Shaping a minibinder against UDP-glucose 4-epimerase

How does a small helical protein cover a hydrophobic patch when charged groups crowd its edges? That was the problem posed by this site on UDP-glucose 4-epimerase from Flaviflexus, where phenylalanines and valines lay among arginines, aspartates and a glycine-rich loop. Burying nonpolar surface is generally favorable, but taking water away from a charge is costly unless a partner replaces it.

The target had this sequence: MRVGVIGARGFIGTALTAALESAGHEAVPFTQEHPITSPEGRKAANGLDGAVWVASSSTPASVGQHPETADAELDLFRESLAAMADLDIARFILVSSGGTVYGSAPAPSSEEDELAPVNAYGRLKAQMEGIAREQRPDSTILRLSNVYGPGQLAKGGQGVLGHWLDAIINGRRPVIFGDPAVARDYVFVGDCADAIIAALATDRSIGATINIGSGEPTSLCSLLDIVAQVTGRQIDPIIDEGRPFDNSSTWLRIDRARDLLGWRPSTSLVDGVRAMWDWKVGR

The starting binder, 86 residues long, had this one: GSLKELFNELQEFIFDLLGDSDVTYEIFELLAVFRDDHSEVGDDEVPSDELYDELIDKLRELFEDNGIDQDILDDILDFVREFQGR

This is the structural model for those sequences.
Amino acid sequence: MRVGVIGARGFIGTALTAALESAGHEAVPFTQEHPITSPEGRKAANGLDGAVWVASSSTPASVGQHPETADAELDLFRESLAAMADLDIARFILVSSGGTVYGSAPAPSSEEDELAPVNAYGRLKAQMEGIAREQRPDSTILRLSNVYGPGQLAKGGQGVLGHWLDAIINGRRPVIFGDPAVARDYVFVGDCADAIIAALATDRSIGATINIGSGEPTSLCSLLDIVAQVTGRQIDPIIDEGRPFDNSSTWLRIDRARDLLGWRPSTSLVDGVRAMWDWKVGR
Amino acid sequence: GSLKELFNELQEFIFDLLGDSDVTYEIFELLAVFRDDHSEVGDDEVPSDELYDELIDKLRELFEDNGIDQDILDDILDFVREFQGR
Repeated sequence: MRVGVIGARGFIGTALTAALESAGHEAVPFTQEHPITSPEGRKAANGLDGAVWVASSSTPASVGQHPETADAELDLFRESLAAMADLDIARFILVSSGGTVYGSAPAPSSEEDELAPVNAYGRLKAQMEGIAREQRPDSTILRLSNVYGPGQLAKGGQGVLGHWLDAIINGRRPVIFGDPAVARDYVFVGDCADAIIAALATDRSIGATINIGSGEPTSLCSLLDIVAQVTGRQIDPIIDEGRPFDNSSTWLRIDRARDLLGWRPSTSLVDGVRAMWDWKVGR
Repeated sequence: GSLKELFNELQEFIFDLLGDSDVTYEIFELLAVFRDDHSEVGDDEVPSDELYDELIDKLRELFEDNGIDQDILDDILDFVREFQGR
């Protein structure tokens, strides 16, 4: 397949590009500098079998003070869908966020649950899902949990694992915000790339919304124990009992990914954290 | 106001301003490390002017190093200086 990767230079986009090429597909990159909507981008998009939106090109989700940035991103998304329709690109995948679109509702989150995003990033992703369903109802929507792994740069939002590993490298104590028993769903970036490729390879994903995650809750406490095991360090974290953080546990039900894609996460958290650690220390 | 009140109110202000974002995480990590580095100052103590100056310097450094929006920094520093004057 020739597959357009919209957001090709990002964390997920880089992993997806490598996975596509390893699977014998051609990855065709699109970026902010070379968008699919430009004359050059439309020429490059000729003959694509599918396109995947992995762009996290919103400025930090907290920039709710700059609604014009979110509106511009939504406008670009609408224009990009129109361009792909003009070019007869048969398959489209939107990468959404299962960590933010469901909100604080009791876990595990199912694809049938009503969306209740509580932050600007989750609201933006929920709006993109709505636009995709309105403009291109045959879109596949993949709601990823908390993605982690090699290539997750600090400026791109490295998550709690990235911050902890950087702290350890620099001889600082990792920080736990809020209740250490709070759990999240952590999915390895390589497994996410495999899910995207699996979705492109089957007609069963057409028009579907599918959670992609580990399907398991991991507490901050348990995650830090894995970091200690992987790094060989005895870790004494700073516990910051700050009140504004959401202390509800969130994780995804992933039965639909199994049933429609034949996909399951294949990377253990220990192995994924080891891969991330080796990547960070080797830089 | 007390050291504990400063950090609790500052964290609430930052979360109201920036939400659950990477910038919020970076600032909250800075605050947690700063508080740990000054653990000799009791939670009920009123911070010295020197402590406030040091906090402000760390916040400026964080924003400069990460290229974070200057308008956001200015709002945060205005809050810190207002709290200092209570």

All the structures and binding changes here were computed, not measured. At the start, the binder's second helix laid Y25, F28 and A32 across target H163, F177, F245 and V175. Nearby, binder D36 formed a salt bridge with target R173, and binder Q11, in the first helix, hydrogen-bonded to target D240. Each design was compared with the parent sequence, meaning the best one up to that point.

When F15V+L17I+L18I+E29A was introduced into the starting binder, predicted binding held steady. In the first helix, the smaller V15 gave up packing against target P244, while positions 17 and 18 still only grazed the target. In the second, A29 settled against target F177, but binder Q11 and D22 lost their hydrogen bonds. Gains and losses may have cancelled, and the parent sequence stayed.

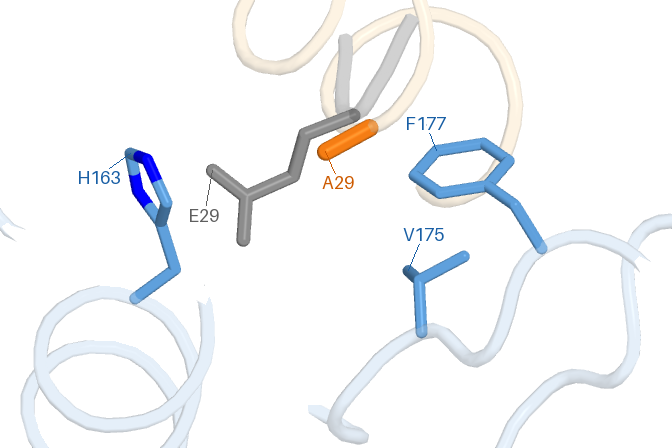
Binder E29A beside target H163, V175 and F177, with the old side chain gray, the new one orange and target residues blue. In every panel, a dashed line is a polar contact in that particular model; the description keeps to bonds found in a majority of the models.

Next came L18I+D22W. This design was predicted to bind far more strongly, and it became the parent sequence. Early in the second helix, D22 had hydrogen-bonded to the backbone of target G157; the tryptophan instead lay against target P60 and G156. Glycine leaves its backbone exposed, which can suit a broad, flat ring. Binder E29 also gained a hydrogen bond to target H163, while I18 remained marginal. The contacts pointed toward the tryptophan, but neither mutation was tested alone.

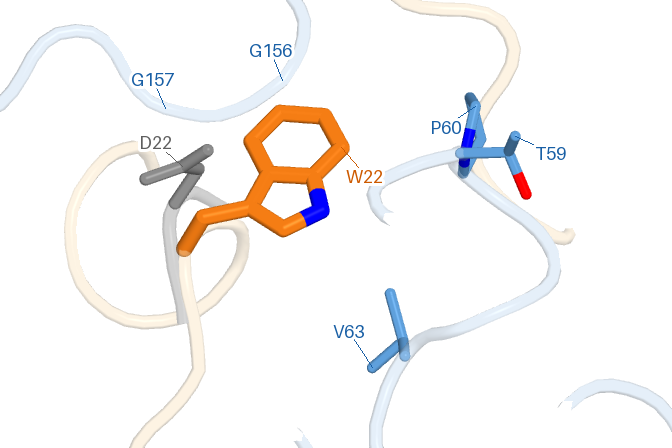
Binder D22W with target P60, V63, G156 and G157.

The I18L+E26D+E29V+V33F variant was judged better in predicted binding, and all four mutations were carried forward. The restored L18 hardly reached the target. Along the second helix, D26 took over the hydrogen bond to target H163 from position 29, where valine now packed against target H163 and F177. Binder F33 kept the old valine's contact with target R172, adding a backbone hydrogen bond to it and packing against target V175. Together they plausibly covered more nonpolar surface while keeping the histidine partnered.

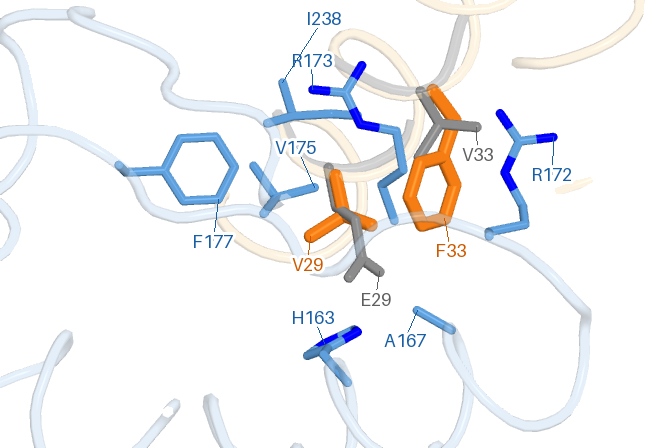
Binder V33F and E29V with target H163, R172, V175 and F177.

With F15Q+D26A+F33E+D36E in the parent sequence, modelled binding declined, and the mutations were dropped. Binder Q15 lost the ring's packing against target P244 and F245, and A26 could not hydrogen-bond to target H163. Binder E33 formed a salt bridge with target R172 but left target V175, while E36 preserved the bridge to target R173. The whole binder shifted. Apparently, a new charge pair could not repay the lost packing and hydrogen bonds.

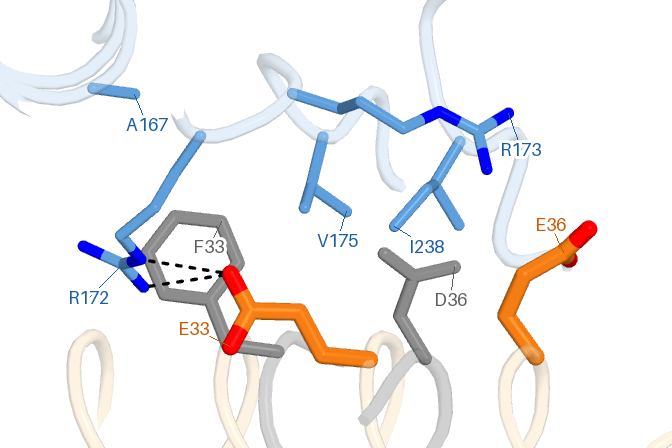
Binder F33E and D36E with target R172, R173, V175 and I238.

L18F+F28Y+A32S+I72V was then evaluated. It was expected to bind about as strongly as the parent sequence, which was retained. Binder Y28 kept the ring's contacts with target F177 and F245. Binder S32 stayed against target V175 and hydrogen-bonded to target D240, as binder Q11 lost its bond to that aspartate, perhaps an even exchange. Binder F18 only brushed the target, and V72, in the fourth helix, made no lasting contact.

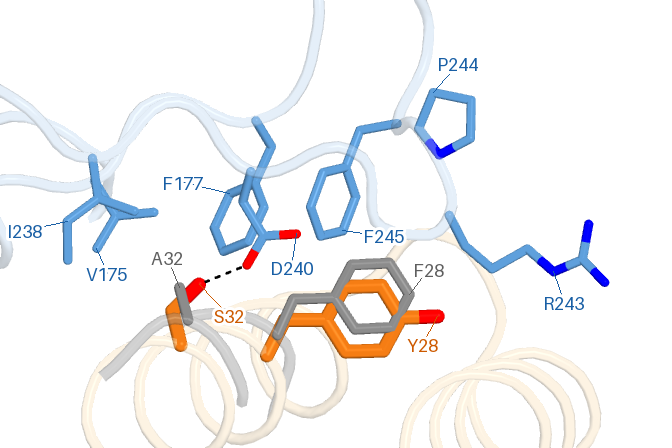
Binder F28Y and A32S with target V175, F177, D240 and F245.

For W22D+V29I, computed binding came out equivalent, so neither mutation was kept. Binder W22 had been resting on target V63 and G157, whereas the aspartate touched target G156. Binder I29 exchanged target H163 for V175 while holding on to target F177, and binder E12 gained a salt bridge with target R243. The tryptophan was therefore replaceable in this setting, possibly because other contacts compensated.

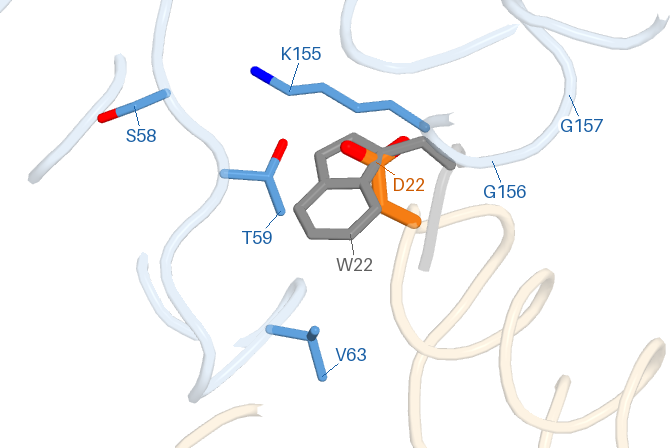
Binder W22D with target V63, K155, G156 and G157.

Introducing S2T+Q11R+W22D+F33H left predicted binding about level, and the parent sequence stood. Binder R11 turned the hydrogen bond with target D240 into a salt bridge. Binder H33 packed against target R172 and V175, as phenylalanine had, and hydrogen-bonded to the backbone of target R173, suggesting that a polar ring could also serve there. Binder D22 kept contact with target G157 but not V63, and position 2 stayed out of the interface.

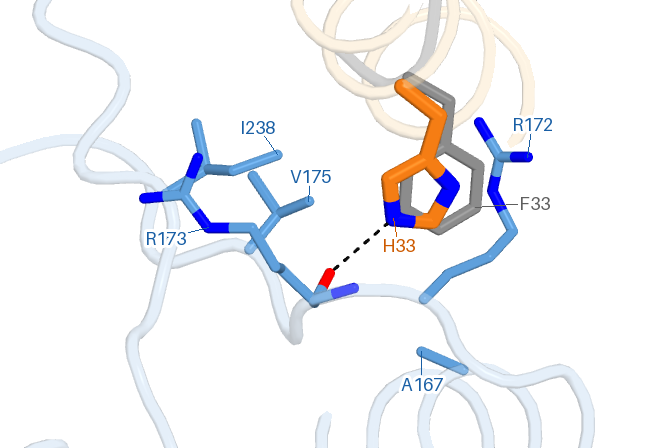
Binder F33H with target R172, R173 and V175.

The next design carried Y25L+F33W. It was modelled to bind about as well as the parent sequence and was set aside. Binder L25 retained target H163 and F177 but no longer reached target F245. The larger W33 extended to target A167 and hydrogen-bonded to the backbone of target R173, though it lost packing with target V175. The two may have offset each other, or each may have mattered little.

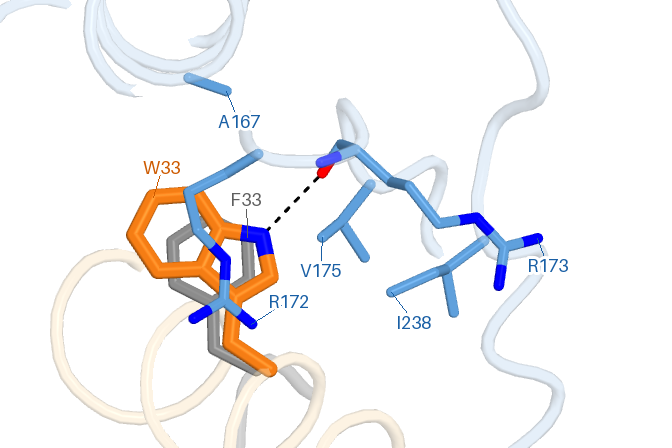
Binder F33W with target A167, R172 and R173.

The Y25W+F33W variant was judged equivalent in predicted binding and was not adopted. Binder W25 touched target V160 and F177, giving up the tyrosine's contacts with target H163 and F245, while binder W33 covered target A167, R172 and V175. There seemed to be room for larger rings, but no net reward for them.

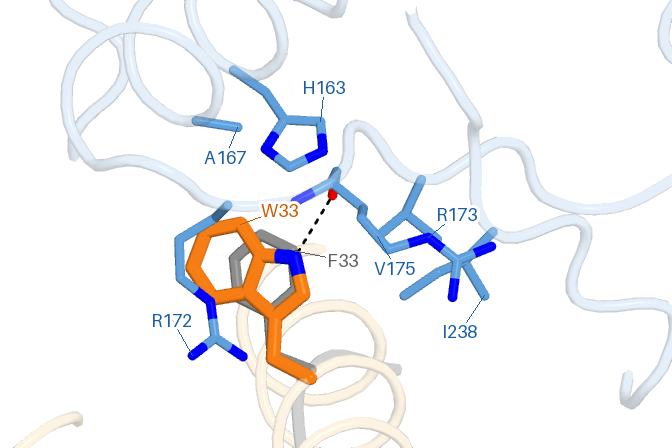
Binder F33W with target H163, A167, R172 and V175.

When D20K+V23L+Y25F+D37A entered the parent sequence, predicted binding fell sharply, and the design was discarded. In the loop between the binder's first two helices, K20 kept the backbone hydrogen bond to target N119 and gained a salt bridge with target D246, but it also approached the positive charge of target R184. Binder A37 lost the aspartate's salt bridge with target R172, and L23 lost the valine's packing against target V63. Binder F25 preserved the tyrosine's contacts. Repulsion and a missing charge pair offered a likely explanation, although no mutation was isolated.

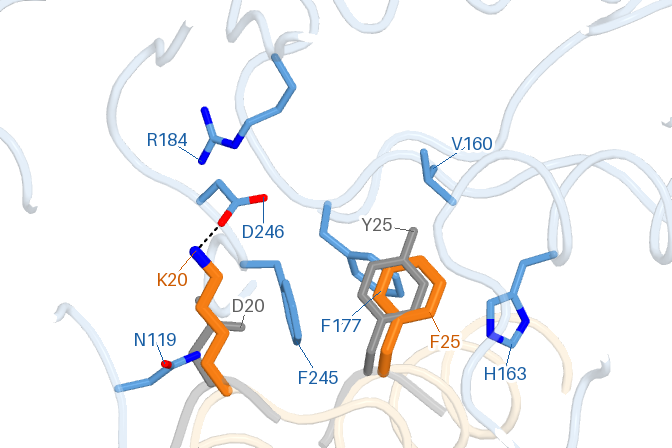
Binder Y25F and D20K with target N119, H163, F177, R184, F245 and D246.

L30H+I76V followed. This design was predicted to bind more strongly and became the parent sequence. Neither position 30, in the second helix, nor position 76, in the fourth, held a stable contact with the target before or after. Binder F33 gained packing against target A167, which might reflect a subtle adjustment of the helices, but the contacts did not really explain the gain.

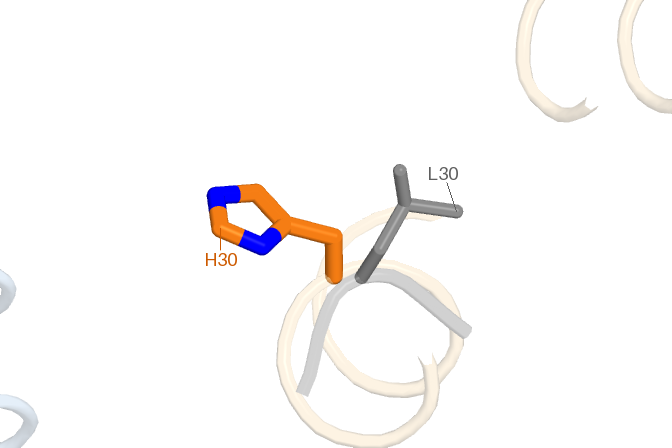
Binder L30H, with no target residue near enough to be drawn.

The D20E+S21N variant was comparable in computed binding, leaving the parent sequence in place. In the binder's loop, the longer E20 left target N119 to pack against target F245 and hydrogen-bond to the backbone of target D246. Binder N21 reached target P60, where serine had made no stable contact. Such contacts may earn only enough to pay for ordering and dehydrating polar side chains.

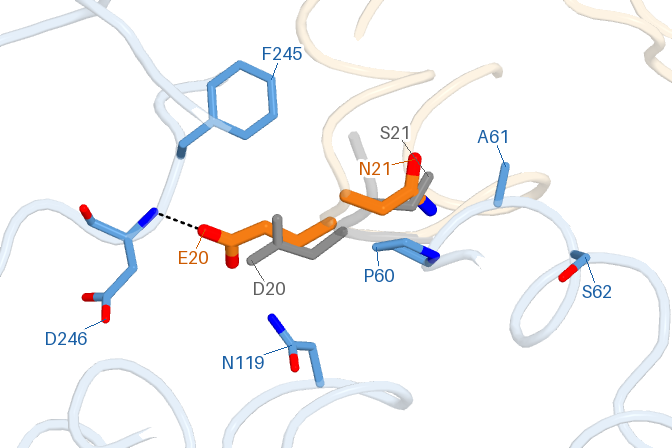
Binder D20E and S21N with target P60, N119, F245 and D246.

Once Y25W+A32Y was introduced, modelled binding dropped steeply, and the pair was rejected. Binder W25 kept the tyrosine's partners and added target V160. Binder A32 had simply rested on target V175, but Y32 also reached target F177, I238 and D240. The binder shifted, breaking the salt bridge from its D36 to target R173 and the hydrogen bond from its Q11 to target D240. Since W25 had been tolerated in another combination, crowding at position 32 was the likelier cause, despite its added contacts.

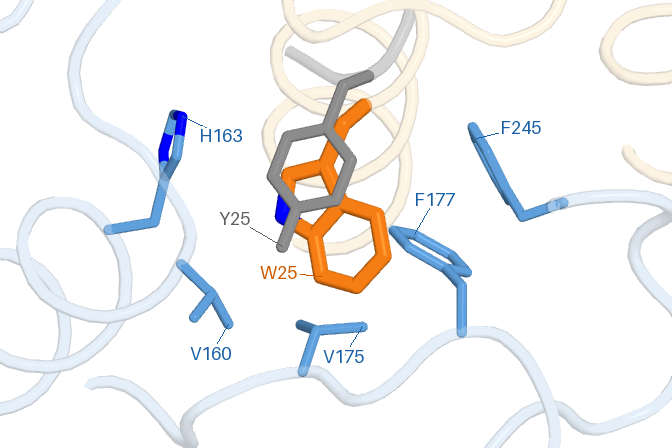
Binder Y25W with target V160, H163, F177 and F245.

E12H+F15V+D26L+V29L was evaluated as well. It was predicted to bind far more weakly and was not kept. Binder H12 lost the salt bridge with target R243, and L26 lost contact with target H163. Binder V15 touched target P244 in place of F245, and L29 touched target V175 in place of F177. F15V had appeared earlier without net harm, so the decline may have come from loosening several neighboring contacts at once.

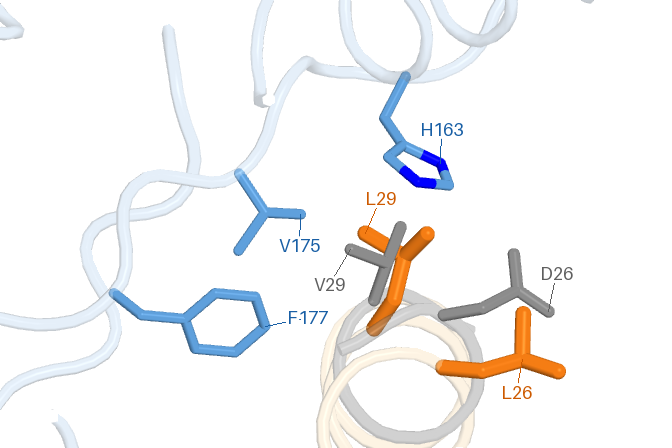
Binder V29L and D26L with target H163, V175 and F177.

The best design overall was thus the one that added L30H+I76V. It differed from the start by D22W+E26D+E29V+L30H+V33F+I76V, its predicted binding was far better than the start's, and its interface was modelled with confidence.

Its sequence was: GSLKELFNELQEFIFDLLGDSWVTYDIFVHLAFFRDDHSEVGDDEVPSDELYDELIDKLRELFEDNGIDQDILDDVLDFVREFQGR

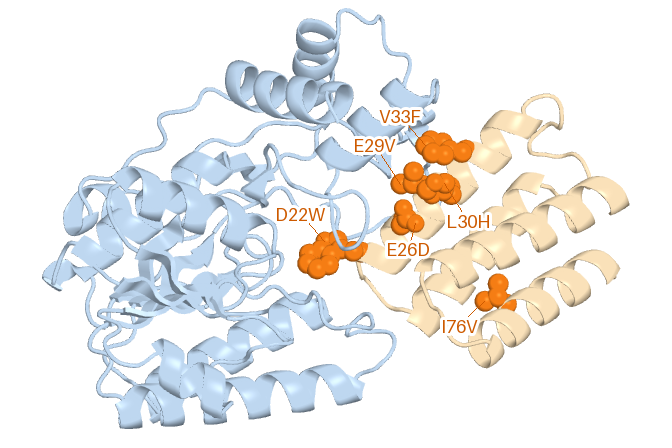
The final complex, with the target pale blue, the binder pale orange and side chains that differ from the start as orange spheres.

So what did this target want? The predictions favored a helix with a nonpolar face over target H163, V175, F177 and F245. On the binder, that meant a large hydrophobic residue at 25, rings at 28 and 33, a compact hydrophobic residue such as valine at 29, and something small, alanine or serine, at 32. Binder F15 extended this face, and binder D26 lay against the target's histidine. Tryptophan at binder position 22 suited the glycine-rich loop, although aspartate matched it in later combinations.

Around the rim, the predictions favored acidic binder residues at 12, 36 and 37, facing target R243, R173 and R172 respectively, and a hydrogen-bond donor at binder position 11 for target D240. The changes to avoid, each inferred from combined mutations, were a bulky side chain at binder position 32, a positive charge at 20, removal of the acid at 26 or 37, and trading the rings at 15 and 33 for flexible polar side chains.